User: The target is a bacterial DUF4410 domain-containing protein, and its site mixes aromatic rings and methionines with charged side chains and glycine-rich loops. How does a binder cover the greasy parts while satisfying the polar ones? The starting point is a 90-residue minibinder.

Target: MLLAGAAGGIRWTPPKSWKAQPERPMRAATYTVPAAPGDAEPGECAVFYFGPGQGGGVDENIRRWIGQFSAVDGKPATRAASVRGMKVTHIDVSGSYAGMGGPMAPARTPKPGYRLLGAIIEGPEGAVFFKLTGPAKTVAAARAEFEAMIESAAKG

Starting binder: DDEDLSDEERERRLARVQLRSLPIFLKIREAAEEGADLDELKEFAAMFLDGLRQSAGRIPGASPEDAERAYEVLQEFDDAEDFREFLREQ

The predicted pose of the binder on its target:
């Protein structure tokens, strides 16, 4: 049984196959997501919480996450959901992932074949931001686990 | 000598000072000194700056215009050692 993650007045159950990284001052949690067969690197799920009313709005974070791709494959998908009365916004974007480097700072080479699954849970003490990134096959293999983690969120 | 700087360079220097003056700067500097990934540091700072923009006028000394300027400077870093050096400068 894994310990629950907690931030912003909510708790969640991380997937058993994900490895929690040591606590960081800038992250509520960070998980290493096992690489799918054929992928050279694992995925990462970062969880952010900044306090009530902090961390930026839902639309700003979705735009920033999409903007981390130098090229987007198809159209980014968003959807609204609810978990135990808490509003959840999901984002799904695939393409060439550059991260925070952006086109004006070209020292980083974008990674083709990447996917980002995001979920923003508006909890009792503000938003908690979940960001899963990695090679597309790895993220696809982890998608059900990611969604189960989000559905496990509960106040407390 | 600051007298030789273009207007763009002066604005960039001001934005760097403003970024370092943010309350979160200590956490970012500590993480950077521990070798944290540049993308991680930039994303955390960007989320904090976005929060300041939304909270404009509620936090003393926090101007949304200054936060936006600092955000633009943050986006220009592309090398972790350059960013760590920027954080060490006073």
């Amino acid at each position: 049984m894994l310990l629950a993650g907690a931030a912003g007045g909510i708790r969640w159950t991380p997937p058993k196959s994900w490895k929690a990284q040591p606590e960081r001052p800038m992250r509520a949690a960070t998980y290493t997501v096992p690489a799918a067969p054929g992928d050279a690197e694992p995925g990462e799920c970062a969880v952010f919480y900044f306090g009530p009313g902090q961390g930026g709005g839902v639309d700003e974070n979705i735009r920033r996450w999409i903007g981390q791709f130098s090229a987007v494959d198809g159209k980014p998908a968003t959807r609204a959901a609810s978990v135990r009365g808490m509003k959840v916004t999901h984002i799904d974007v695939s393409g060439s992932y550059a991260g925070m480097g952006g086109p004006m700072a070209p020292a980083r080479t974008p990674k083709p074949g990447y996917r980002l699954l995001g979920a923003i849970i508006e909890g009792p003490e503000g938003a908690v931001f979940f960001k899963l990134t990695g090679p597309a096959k790895t993220v696809a293999a982890a998608r059900a686990e990611f969604e189960a983690m989000i559905e496990s969120a509960a106040k407390g | 000598d600051d007298e030789d700087l273009s207007d763009e360079e002066r604005e960039r220097r001001l934005a760097r000072v403003q970024l370092r003056s943010l309350p979160i700067f200590l956490k970012i500097r500590e993480a950077a000194e521990e070798g944290a990934d540049l993308d991680e540091l930039k994303e955390f700072a960007a989320m904090f700056l976005d929060g300041l923009r939304q909270s404009a006028g509620r936090i003393p000394g926090a101007s949304p215009e200054d936060a936006e300027r600092a955000y633009e400077v943050l986006q220009e870093f592309d090398d972790a050692e350059d960013f760590r050096e920027f954080l060490r400068e006073q």

Expert: It mainly uses its third helix, setting nonpolar side chains against target M26, F48 and F50 and acidic ones near target arginines and a lysine. All structures here, and all verdicts on whether binding rises, falls or holds, are computed rather than measured.

User: What does Y71→E do, in binder helix 4?

Expert: It is expected to reduce affinity sharply. Y71 has no stable contact with the target, yet the variant cannot be placed reliably. The contacts don't explain this, though the ring may support the binder's own fold.

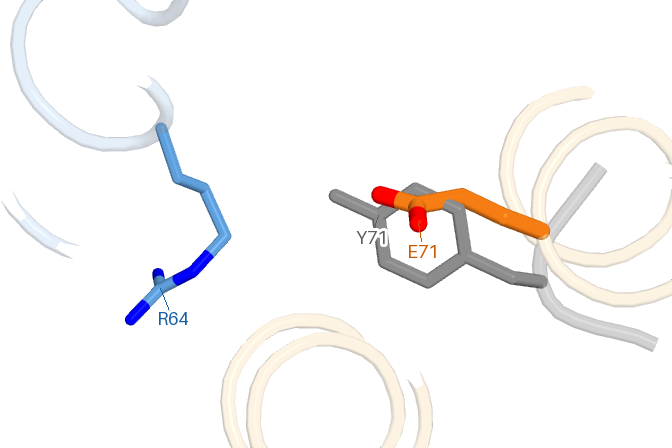
Y71→E near target R64, with the old side chain gray, the new one orange and target residues blue. Throughout, dashed lines are the polar contacts of just the one model drawn; the discussion ignores those that don't recur across predictions.

User: And E43→S, in helix 3?

Expert: The variant is predicted to bind much more weakly. Binder E43 lies against target F48, M100 and K131, hydrogen-bonds to W65 and Q68, and forms a salt bridge with K131. With serine, the binding mode becomes uncertain. A short, neutral side chain probably cannot reach or satisfy those partners.

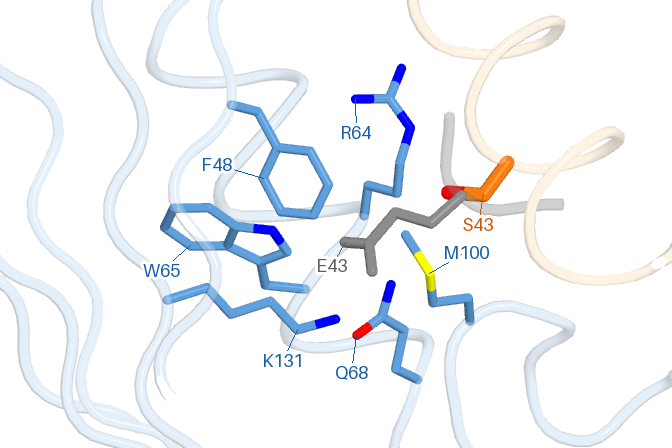
E43→S with target F48, R64, W65, Q68, M100 and K131.

User: What about Q54→A, farther along that helix?

Expert: It underperforms badly in silico. Binder Q54 hydrogen-bonds to the backbone of target G57, and the alanine variant has no dependable placement. Glycine-rich loops leave their backbone accessible, and a methyl group cannot hydrogen-bond to it, which may account for the loss.

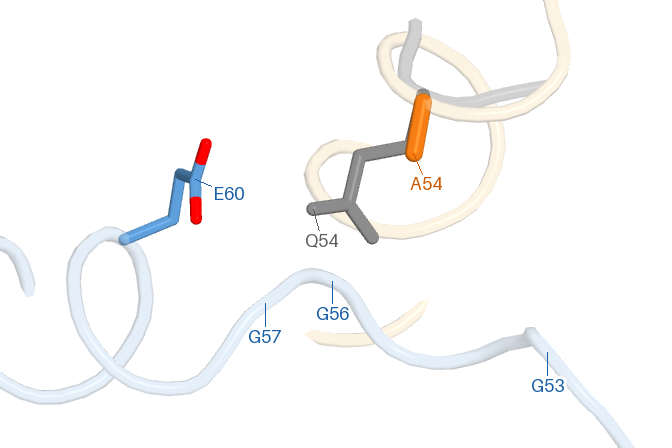
Q54→A, with the variant laid onto the earlier design's pose, beside target G53, G56, G57 and E60.

User: How does A46→M fare, also in helix 3?

Expert: A large drop in affinity is expected. Binder A46 only grazes target R64 and M100, and with methionine the model settles on no clear arrangement. The gap may be too narrow for a longer side chain.

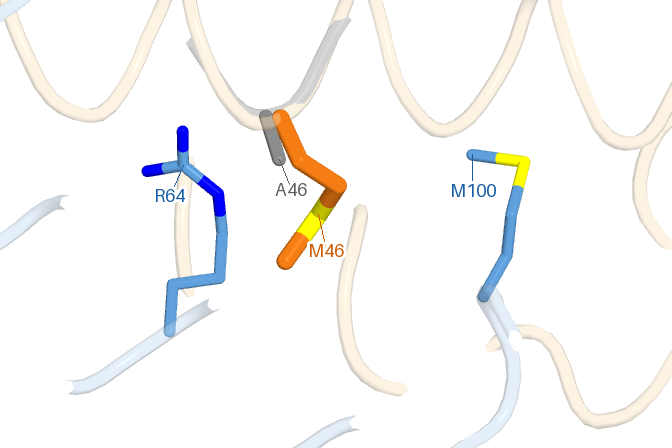
A46→M with target R64 and M100.

User: And L38→E, at the start of helix 3?

Expert: Weaker binding is predicted. Binder L38 makes no lasting target contact and the variant's position is unresolved, so the interface offers no direct explanation.

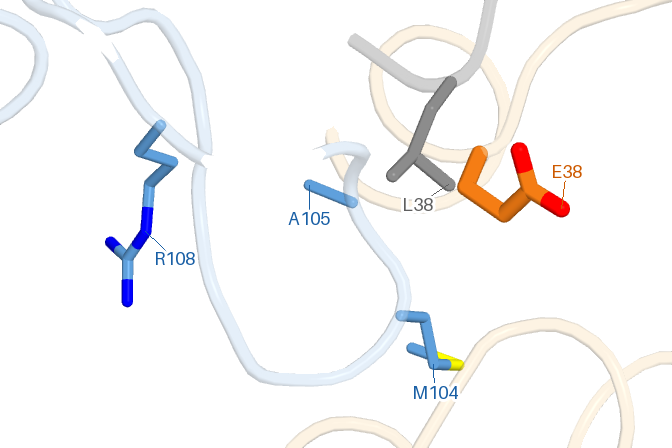
L38→E near target M104, A105 and R108.

User: What about D37→I, in the preceding loop?

Expert: This variant underperforms in silico, even though binder E43 gains a salt bridge with target R64. Neither residue at position 37 touches the target consistently. Aspartate often caps the start of a helix and isoleucine cannot, so the cost may lie within the binder.

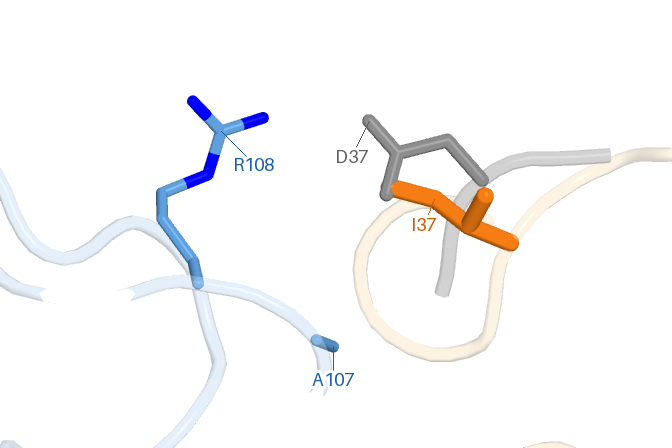
D37→I near target A107 and R108.

User: What happens with E43→Y?

Expert: It is expected to reduce affinity, though less severely than serine. No trustworthy complex emerges to show a replacement for glutamate's bonds to target W65, Q68 and K131. Both substitutions remove the carboxylate, which suggests that its charge and hydrogen bonding matter beyond simply filling space.

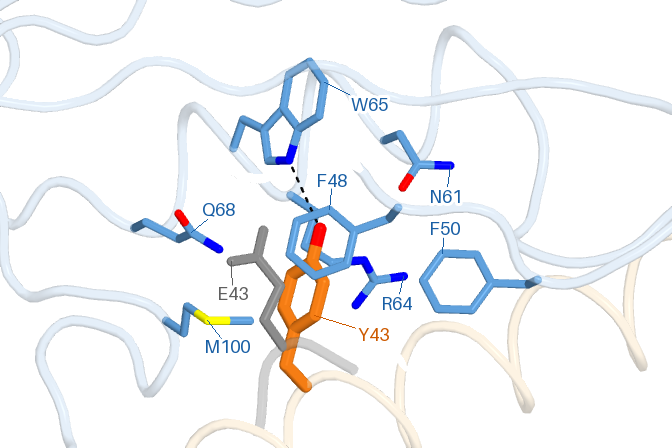
E43→Y with target F48, F50, N61, R64, W65, Q68 and M100.

User: And L38→F?

Expert: Predicted binding is far weaker. Here too, a binder leucine with no regular target partner gives way to a variant of uncertain placement. Since both a charge and an aromatic ring cost affinity in the models, leucine's particular shape may help hold the binder's helices together.

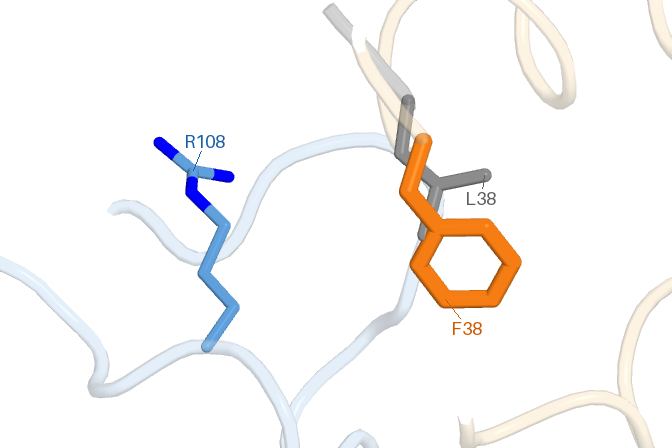
L38→F near target R108.

User: What does E76→L do, in helix 4?

Expert: Affinity is expected to stay about the same. Binder E76 has no persistent contact in the starting design, and leucine merely brushes target M104, probably burying too little surface to matter.

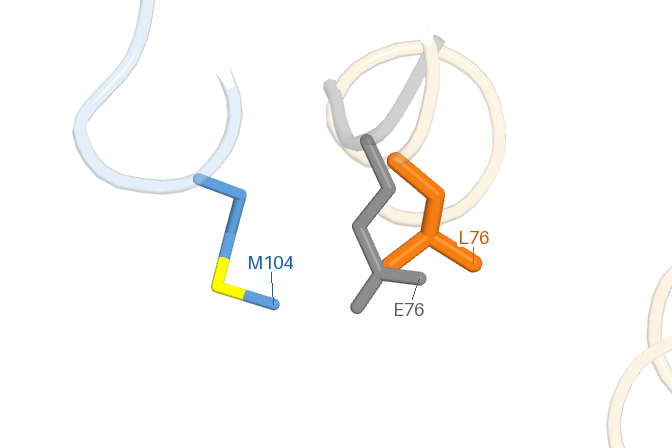
E76→L beside target M104, with the old binder laid onto the new pose.

User: How about F44→I, in helix 3?

Expert: It outperforms the starting design in silico and becomes the current lead. Binder F44 rests on target M26 and F50, and isoleucine keeps both while adding target F48. The binder's own F48 also gains contact with target M26, while binder A31 loses M26 and binder D78 loses target A105. A compact, branched side chain may let the helix settle better into this nonpolar patch.

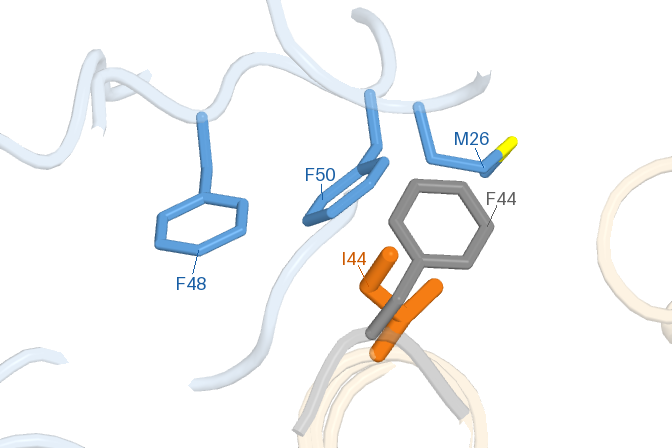
F44→I with target M26, F48 and F50.

User: On that lead, what does K42→H do in helix 3?

Expert: The variant is predicted to bind far more weakly. Binder K42 leans on target M100, whereas the histidine variant has no well-defined position. Lysine's long, flexible hydrocarbon stem plausibly fits along the methionine in a way that a shorter, rigid ring cannot.

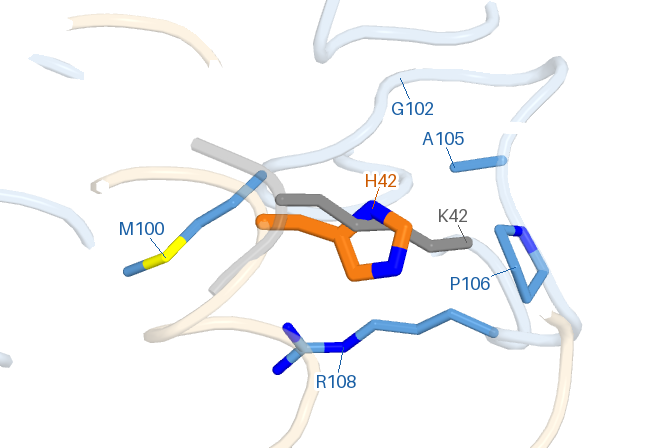
K42→H with target M100, G102, A105, P106 and R108.

User: And E76→Q?

Expert: It performs on a par with the current lead in silico. In that lead, binder E76 touches target M104, and glutamine does likewise. Binder E30, E34 and E43 pick up target P25, R24 and F48 respectively, while binder F48 loses target M26. The charge at position 76 appears dispensable.

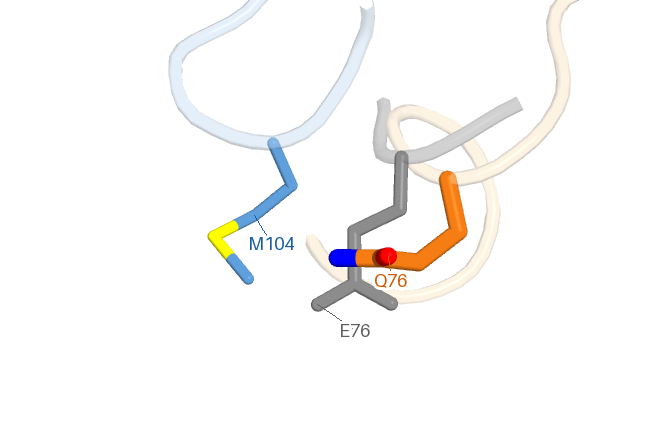
E76→Q beside target M104.

User: What about M47→F, in helix 3?

Expert: It is expected to reduce affinity. Binder M47 nestles among target F48, F50, G55 and F129. Phenylalanine keeps these and adds N61 and R64, but binder I44 loses target F48 and F50, and binder F48 loses target M26. The rigid ring seems to gain its own contacts by prying its neighbours away from the surface.

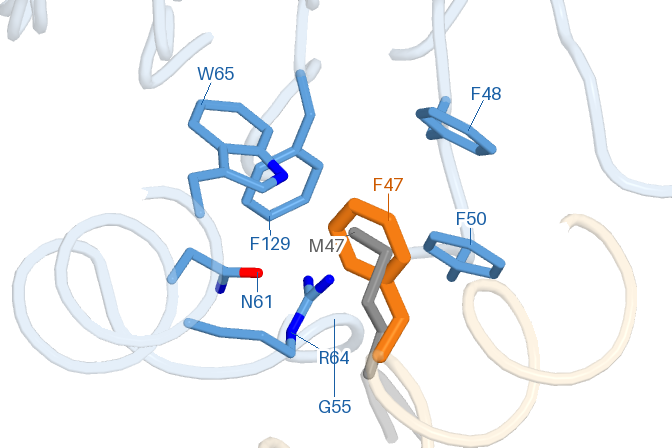
M47→F with target F48, F50, G55, N61, R64, W65 and F129.

User: How does E76→W compare?

Expert: Predicted affinity is essentially unchanged. Tryptophan gives up glutamate's contact with target M104. Meanwhile, binder Y71 gains target M100 and binder I44 loses target F48. With leucine, glutamine and tryptophan all tolerated, position 76 looks peripheral, and the lead keeps its glutamate.

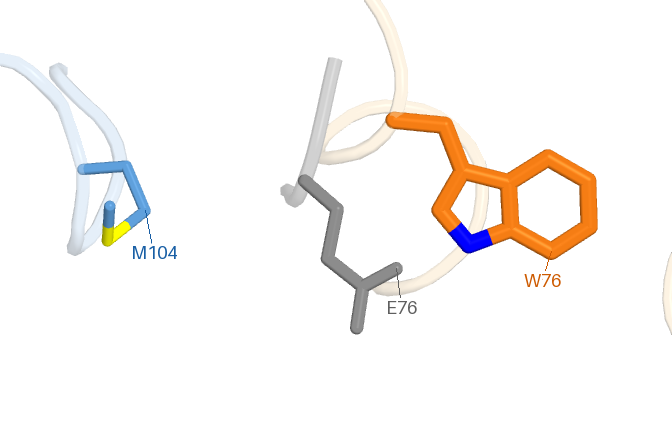
E76→W near target M104.

User: And F48→L, in the binder's helix 3?

Expert: It is expected to enhance affinity greatly, and it becomes the current lead, with I44 retained. Leucine touches target M26 and F50, just as phenylalanine does. Elsewhere, binder E30 gains target P25 and binder K27 loses target M26. These small shifts don't explain so large a gain, although a smaller, more adaptable side chain may fit the same partners more snugly.

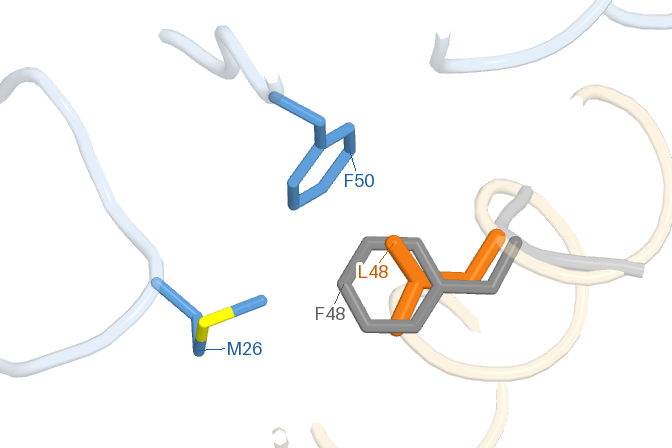
Binder F48→L with target M26 and F50.

User: Which design is best overall?

Expert: The one carrying F44→I + F48→L. It is predicted to bind much more tightly than the start, and its interface is modelled with confidence.

Final binder: DDEDLSDEERERRLARVQLRSLPIFLKIREAAEEGADLDELKEIAAMLLDGLRQSAGRIPGASPEDAERAYEVLQEFDDAEDFREFLREQ

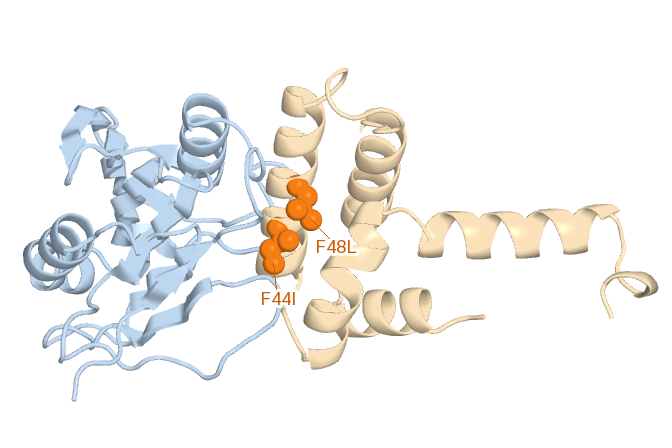
The whole final complex, with the target pale blue, the binder pale orange and the side chains that differ from the start as orange spheres.

User: So what does this target want from a binder?

Expert: The predictions favor a helix with nonaromatic, hydrophobic side chains at its centre. Binder I44, M47 and L48 together cover target M26, F48, F50 and F129, and phenylalanine does worse at each of those binder positions.

Around that core, they favor glutamate at binder position 43 for target W65, Q68 and K131, and glutamine at 54 for the backbone of target G57. Lysine suits position 42, against target M100, and a small residue suits 46, beside target R64. Binder D39, E40 and D50 form salt bridges with target R108, the R24 and R27 pair, and R64 respectively, while binder E30, A31 and E34 meet target P25. No variant tests those positions.

The predictions argue against adding bulk at binder positions 46 and 47, or removing the polar groups at 43 and 54. They also favor keeping binder D37, L38 and Y71, which seem to matter without steadily touching the target, whereas position 76 accepts varied side chains with no expected benefit.